Scientist: One leucine on a helix of the target, a (2Fe-2S)-binding protein from Pseudomonadota, is surrounded by residues from our nanobody's framework, CDR1 and CDR3.

The target sequence is: MPLLIFRDHQGNQYDVEANCGDSVMNAAVLAGIDGILAECGGSLSCATCHAHVQPERFNELPEASSHEQAMLEGAVEPSQTSRLTCQIEVTDAMEGMIFTLPPSQY

The starting nanobody, numbered sequentially rather than by an antibody scheme, is: EVQLVESGGGLVQPGGSLRLSCAASGRTDSIYSMGWYRQAPGKGRELVAGIKLIGDTTGYADSVKGRFTISRDNAKNTLYLQMNSLRPEDTAVYYCAFATGTRSGNRIHIKFYWGQGTLVTVSS

The predicted pose of the binder on its target:
Amino acid sequence: MPLLIFRDHQGNQYDVEANCGDSVMNAAVLAGIDGILAECGGSLSCATCHAHVQPERFNELPEASSHEQAMLEGAVEPSQTSRLTCQIEVTDAMEGMIFTLPPSQY
Amino acid sequence: EVQLVESGGGLVQPGGSLRLSCAASGRTDSIYSMGWYRQAPGKGRELVAGIKLIGDTTGYADSVKGRFTISRDNAKNTLYLQMNSLRPEDTAVYYCAFATGTRSGNRIHIKFYWGQGTLVTVSS
Repeated sequence: MPLLIFRDHQGNQYDVEANCGDSVMNAAVLAGIDGILAECGGSLSCATCHAHVQPERFNELPEASSHEQAMLEGAVEPSQTSRLTCQIEVTDAMEGMIFTLPPSQY
Repeated sequence: EVQLVESGGGLVQPGGSLRLSCAASGRTDSIYSMGWYRQAPGKGRELVAGIKLIGDTTGYADSVKGRFTISRDNAKNTLYLQMNSLRPEDTAVYYCAFATGTRSGNRIHIKFYWGQGTLVTVSS
């Protein structure tokens, strides 16, 4: 079980023992992290599961699909490291990976 | 350790109803979040519904809103999922999950506990 690190805008850090095969969004939601809303449940019809991936590890992840990239254009505070966490599958290679939450999802 | 046992799965016709139960035992004092997840064959596990103990805040995946209701019984340490208006695409193994948290300074360490799953099949 890789340890995923979430950092919210308020300075809290969440060290989550995540399950491989789940989405990063699913881990954050079960963990009760308020910075991820997941209003569409991961169907790519909203951008409320947005997080910034730590820059030095961003390229370890599979590239975002064109649909995800289009949805990210509507996210709050998009950046070069932005991903929709519903589209990221947890793997053992992600041990210690840091996800920084935007100040809001709207 | 927390042990979770699901029950209530089965075969049901489209439009039917089922109620899933998840009984928790063991060290339950640090549980603060609970949820139901499901996994269809060949697909990833997806959120169905969640509930936070503080505020009793509930949330649902869009695909089940208006049809499913999550609830809990604190006295029995039991989580429920009432599933109405079932559709073939609801066919999956349903898992309950509980989250525990331990604060260490400015960090919160979070562990998950999962049940073994209960199969729901929606078919004519």

How do they meet?

Colleague: Every structure and outcome here comes from comparing computer predictions, and none is measured. That leucine is Leu30. The binder's Tyr37, Ala97, Ala99, Phe112 and Trp114 rest against it, while CDR3 pairs backbone to backbone with the target strand from Gln13 to Glu17. Each round mutates the running best, initially the starting design.

Scientist: What happens with F112M, in CDR3?

Colleague: Predicted affinity is essentially unchanged. Methionine covers the same target residues as phenylalanine: Val16, Ala27, Leu30 and Ala31. A flexible hydrophobic chain apparently serves this nonpolar patch as well as a ring. The starting design stays.

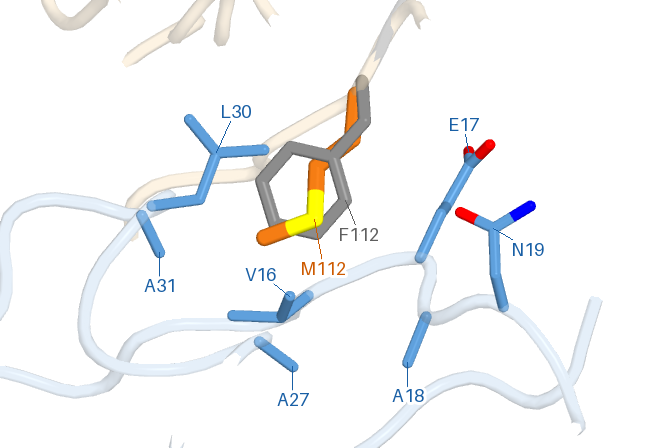
F112M beside target Val16, Ala27, Leu30 and Ala31, with the old side chain gray, the new one orange and target residues blue. Here and below, any dashes link polar atoms that lie close in one sampled model; some don't hold up in repeat predictions, and the text doesn't count them.

Scientist: And I110L, in the same loop?

Colleague: A predicted loss, so it is dropped. Like isoleucine, leucine touches the target's Tyr14, Val16 and Ala31 and makes backbone hydrogen bonds with Asp15 and Glu17. However, binder Tyr32 and Tyr37 lose their hydrogen bonds to the backbones of target Ala31 and Asn26. Moving the side chain's branch may shift how the binder sits against the helix.

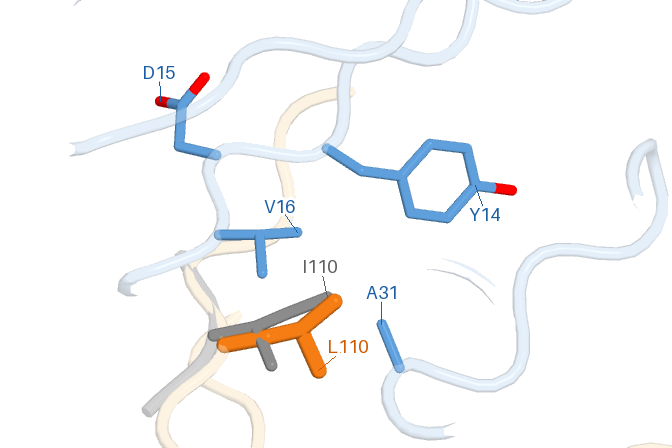
I110L with target Tyr14, Asp15, Val16 and Ala31.

Scientist: How do A97M and F112W fare together?

Colleague: Predicted affinity is far lower, and the pair is discarded. Both original CDR3 residues lie against target Leu30, but the mutant cannot be placed reliably, so there are no new contacts to read. Two larger side chains might crowd that area, though neither can be blamed individually.

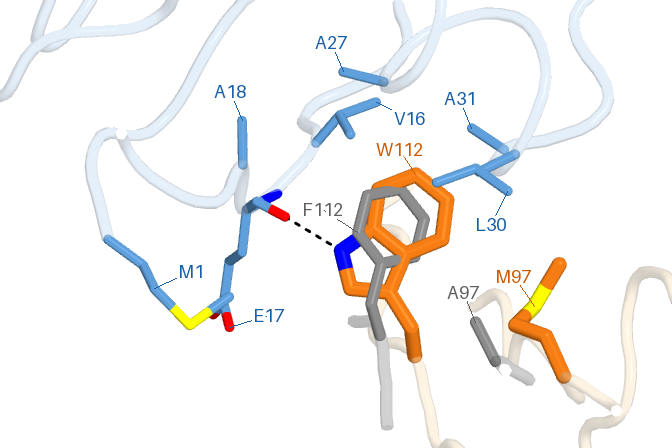
A97M and F112W near target Val16, Ala27, Leu30 and Ala31.

Scientist: What about I110F with F112Y?

Colleague: That brings a large predicted loss, and neither is kept. Both positions retain their contacts, and the new tyrosine even hydrogen-bonds to the backbones of target Ala27 and Ala31, while binder Tyr32 loses its bond to Ala31. Extra bulk, or a hydroxyl in a nonpolar patch, could cost more than the new bonds repay.

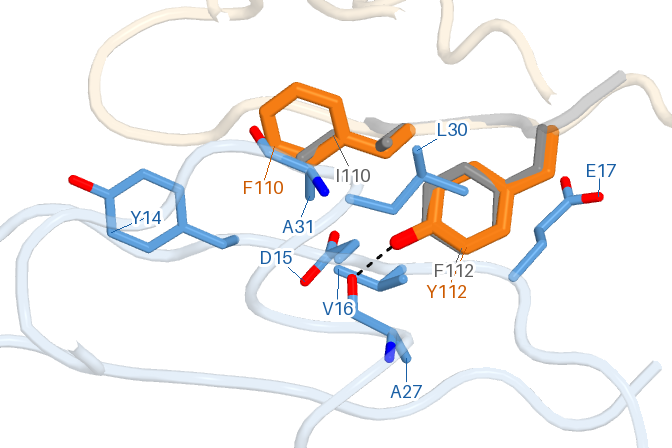
I110F and F112Y with target Tyr14, Val16, Ala27 and Ala31.

Scientist: What does F112P do?

Colleague: It gives a predicted gain and becomes the running best. Proline leaves phenylalanine's hydrophobic patch and lies against target Glu17. The binder also loses the Tyr32 bond to Ala31, the Tyr37 bond to Asn26, and the contact of Ile110 with Tyr14. These contacts don't explain the gain. Proline restricts the backbone, so it may hold CDR3 in a shape suited to strand pairing.

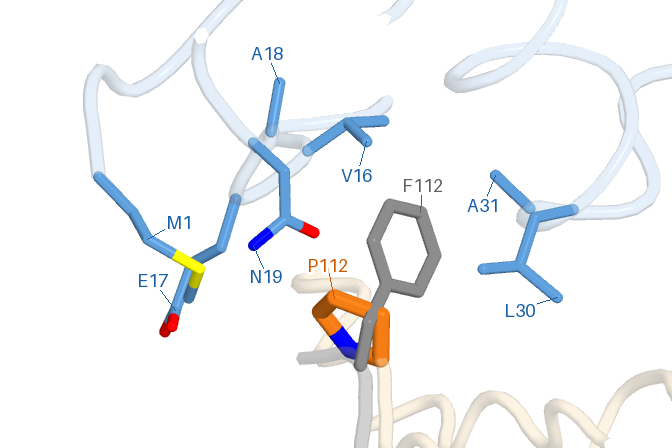
F112P near target Val16, Glu17, Leu30 and Ala31.

Scientist: With proline in place, what comes of F98Q plus I110L?

Colleague: Predicted affinity holds level, so neither is adopted. CDR3 position 98 only grazes target Leu30 with either residue. Leu110 keeps the strand pairing and reaches Tyr14. Binder Lys52, Asp62 and Asn106 pick up contacts with target Ile33, Cys40 and Gly11 respectively, while Tyr32 slips off Ala31. Leucine's earlier cost doesn't show, but both the proline and the glutamine are new since then.

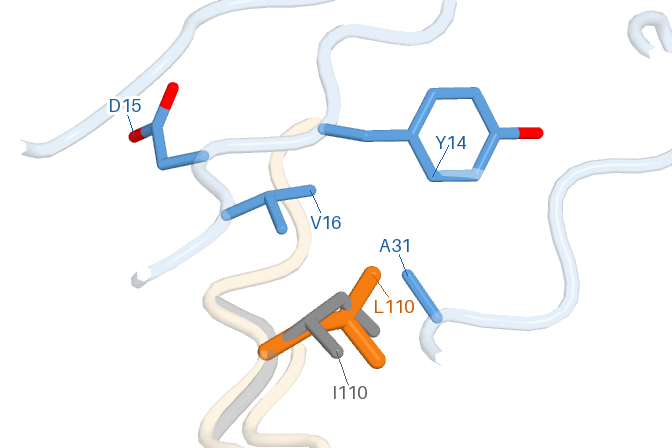
I110L with target Tyr14, Asp15, Val16 and Ala31.

Scientist: How does N106V compare?

Colleague: There is no appreciable predicted change, and asparagine stays. This CDR3 position hydrogen-bonds to target Gln13 through the backbone, which valine does equally well.

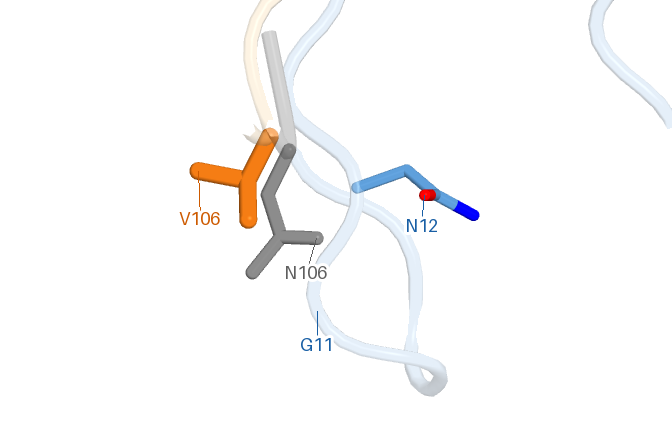
N106V near target Gly11 and Asn12.

Scientist: And N106S?

Colleague: The prediction is again a tie, and serine is not kept. The backbone bond to target Gln13 persists. In the framework, binder Asp62 gains contacts with target Cys40 and Ser45, and Lys65 bonds to the backbone of Glu39, without evident benefit.

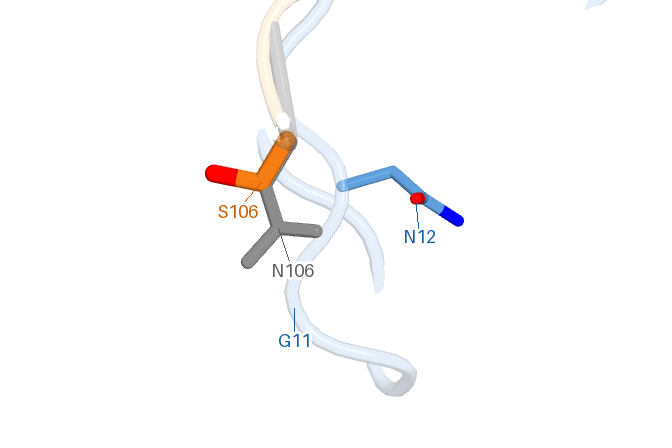
N106S near target Gly11 and Asn12.

Scientist: What is the effect of K111Q, further along CDR3?

Colleague: Predicted affinity stays about the same, so lysine remains. Both side chains lie against target Glu17. Lysine forms no salt bridge there, which may be why its charge is dispensable. Binder Lys52 and Asp62 again pick up target Ile33 and Cys40.

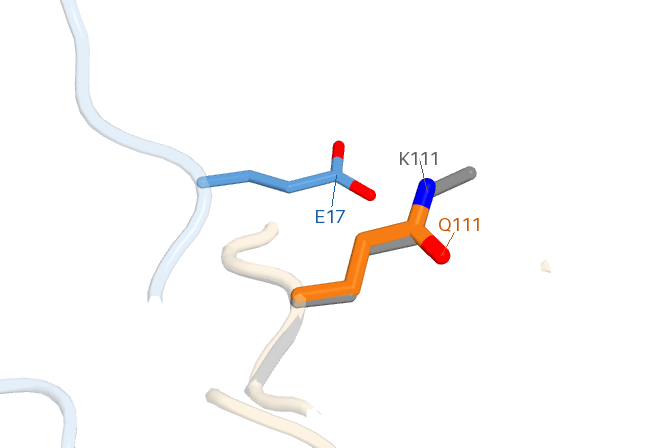
K111Q beside target Glu17.

Scientist: Suppose N106R is combined with I110V?

Colleague: Predicted affinity is higher, and both join the proline in the running best. Arg106 keeps the backbone bond to target Gln13. Val110 keeps the pairing with Asp15 and Glu17 and still touches Val16 and Ala31, while binder Tyr32 regains its hydrogen bond to Ala31. Valine is isoleucine minus one carbon, with the same strand-friendly branching, and may let the helix sit closer. Still, the credit belongs to the pair.

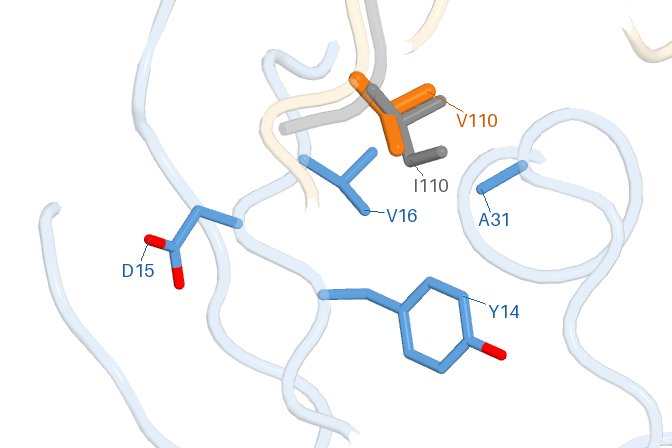
I110V with target Tyr14, Asp15, Val16 and Ala31.

Scientist: From there, what does V110L give?

Colleague: A predicted loss, so valine stays. Leucine adds contact with target Tyr14, and binder Pro112 now reaches Leu30, but Tyr32 loses both its packing and its hydrogen bond at Ala31. Every leucine variant so far weakens that Tyr32 contact, suggesting that the two compete for room, although the round with F98Q shows no net cost.

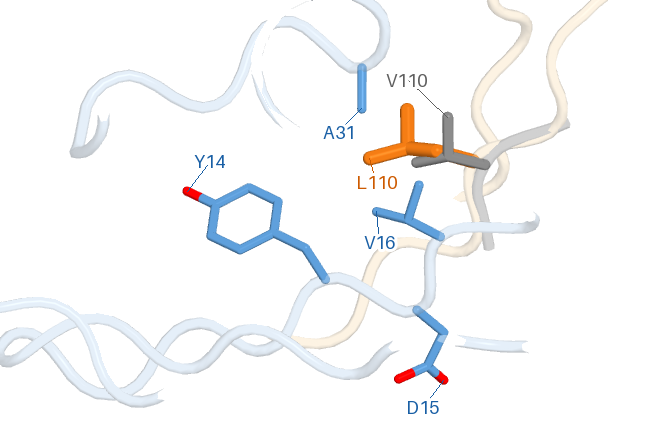
V110L with target Tyr14, Asp15, Val16 and Ala31.

Scientist: And V110L together with K52N, in CDR2?

Colleague: Predicted affinity is lower than for the running best, and both are dropped. Lys52 touches target Gly32 and forms a salt bridge with Asp34. Asparagine keeps the Gly32 contact and hydrogen-bonds to both, but gives up the charge pairing. Leucine repeats its contact changes, including Tyr32's separation from Ala31. Since V110L alone is a predicted loss, asparagine's own effect is unclear.

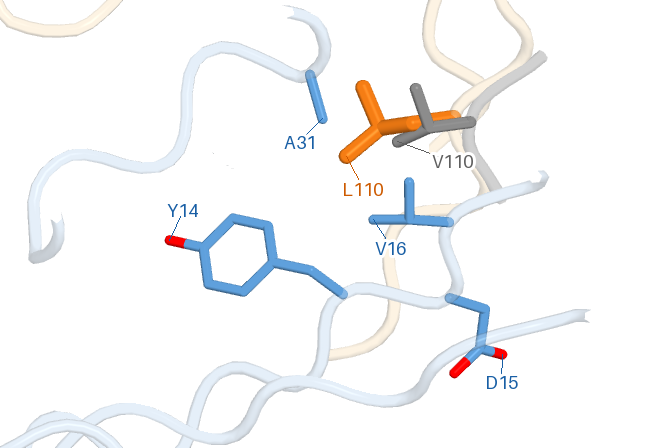
V110L with target Tyr14, Asp15, Val16 and Ala31.

Scientist: What about R106K?

Colleague: The predicted effect is negligible, and arginine is retained. Lysine preserves the positive charge and the backbone bond to target Gln13, so arginine's particular head group seems unnecessary.

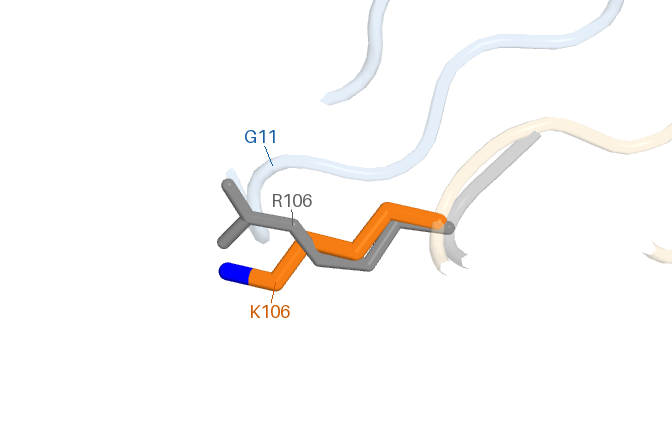
R106K near target Gly11.

Scientist: And the opposite swap, K111R?

Colleague: Neither a predicted gain nor a loss, so it is left out. Arginine lies against target Glu17 as lysine does and adds a salt bridge. Such pairs often yield little at a protein's surface, where water already stabilizes both charges.

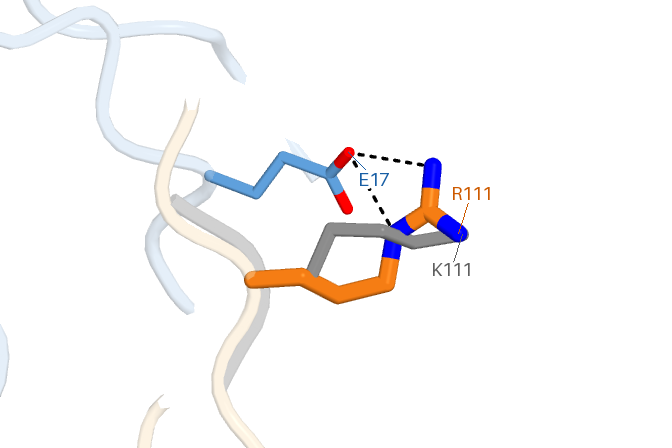
K111R beside target Glu17.

Scientist: How does I108Q do, in the middle of CDR3?

Colleague: Predicted affinity is comparable, and isoleucine stays. Glutamine gives up the packing against target Tyr14 but keeps the backbone bonds with Gln13 and Asp15. The main chain seems to do most of the work here.

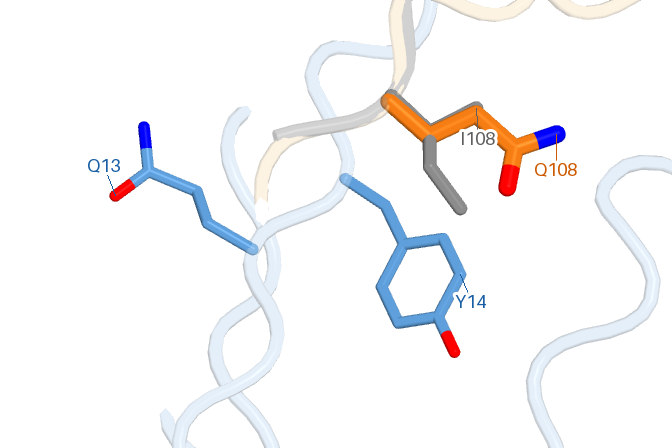
I108Q with target Gln13 and Tyr14.

Scientist: What happens next door, with R107I?

Colleague: The prediction hardly moves, and the running best stands. Either side chain rests on target Gln13. Arginine's starting salt bridge with Asp15 is absent from the current model, so removing the charge may sacrifice little.

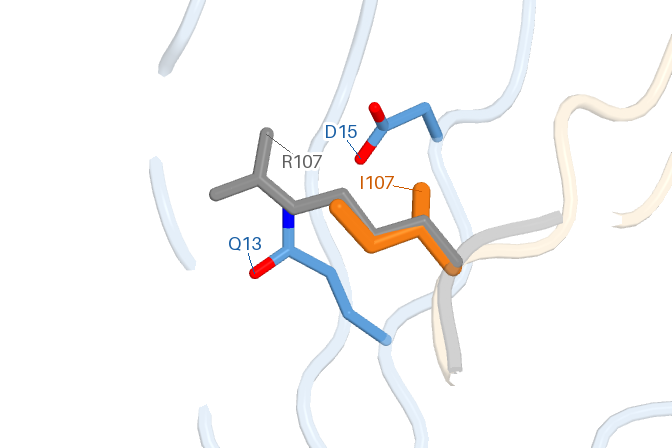
R107I with target Gln13 and Asp15.

Scientist: And T57I, in CDR2?

Colleague: That is a predicted gain, and it enters the running best. Neither threonine nor isoleucine touches the target consistently, so direct contacts offer no explanation. An effect on the shape of CDR2 is possible, but only a guess.

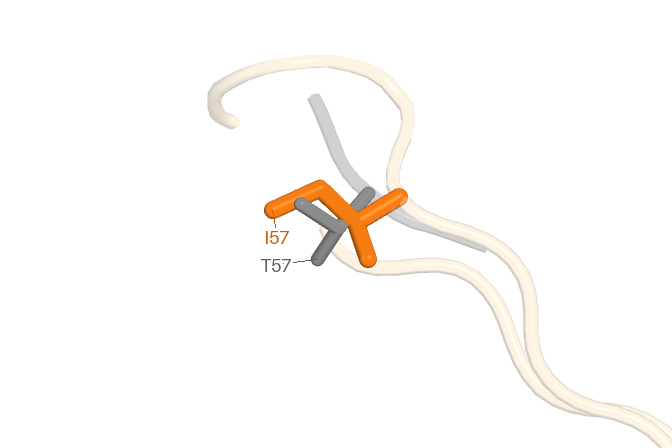
T57I, with no target residue close enough to be drawn.

Scientist: Which design comes out best overall?

Colleague: The one carrying T57I, N106R, I110V and F112P. Its modelled interface is confident, and its predicted affinity is far higher than at the start.

Its sequence is: EVQLVESGGGLVQPGGSLRLSCAASGRTDSIYSMGWYRQAPGKGRELVAGIKLIGDITGYADSVKGRFTISRDNAKNTLYLQMNSLRPEDTAVYYCAFATGTRSGRRIHVKPYWGQGTLVTVSS

In this model, binder Arg106 also contacts target Gln10, Gly11 and Asn12, and Arg107 again forms a salt bridge with Asp15. His109 hydrogen-bonds to Glu17, Pro112 touches Met1 and Glu17, and Asp62 makes a backbone bond with Glu39.

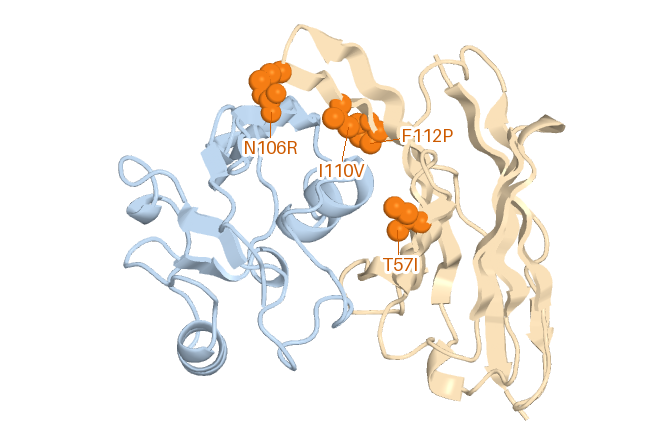
The whole final complex, with the target pale blue, the binder pale orange and side chains that differ from the start as orange spheres.

Scientist: So what does this target want from a binder?

Colleague: The predictions favor a CDR3 that extends the target's sheet, with the backbones of binder positions 106, 108 and 110 pairing along Gln13, Asp15 and Glu17. Side chains at 106, 107, 108 and 111 tolerate substitution. Position 110 is choosier, favoring a compact, beta-branched hydrophobic residue against target Val16 and Ala31, with valine best when accompanied by Arg106. Proline is preferred at 112, and isoleucine at 57 despite its lack of steady contact.

On the helix, the best model surrounds target Leu30 with binder Tyr37, Ala97, Ala99 and Trp114, sets Leu47 on Val29, and bonds Tyr32 and Ser33 to the backbone. Binder Arg45 and Lys52 supply positive charges for target Asp22 and Asp34. None of those residues is tested alone.

The predictions generally disfavor leucine at 110, and strongly disfavor enlarging 112 together with 97 or 110. Nor do they reward extra contacts as such: a new hydrogen bond or salt bridge is a poor guide by itself to whether predicted affinity rises.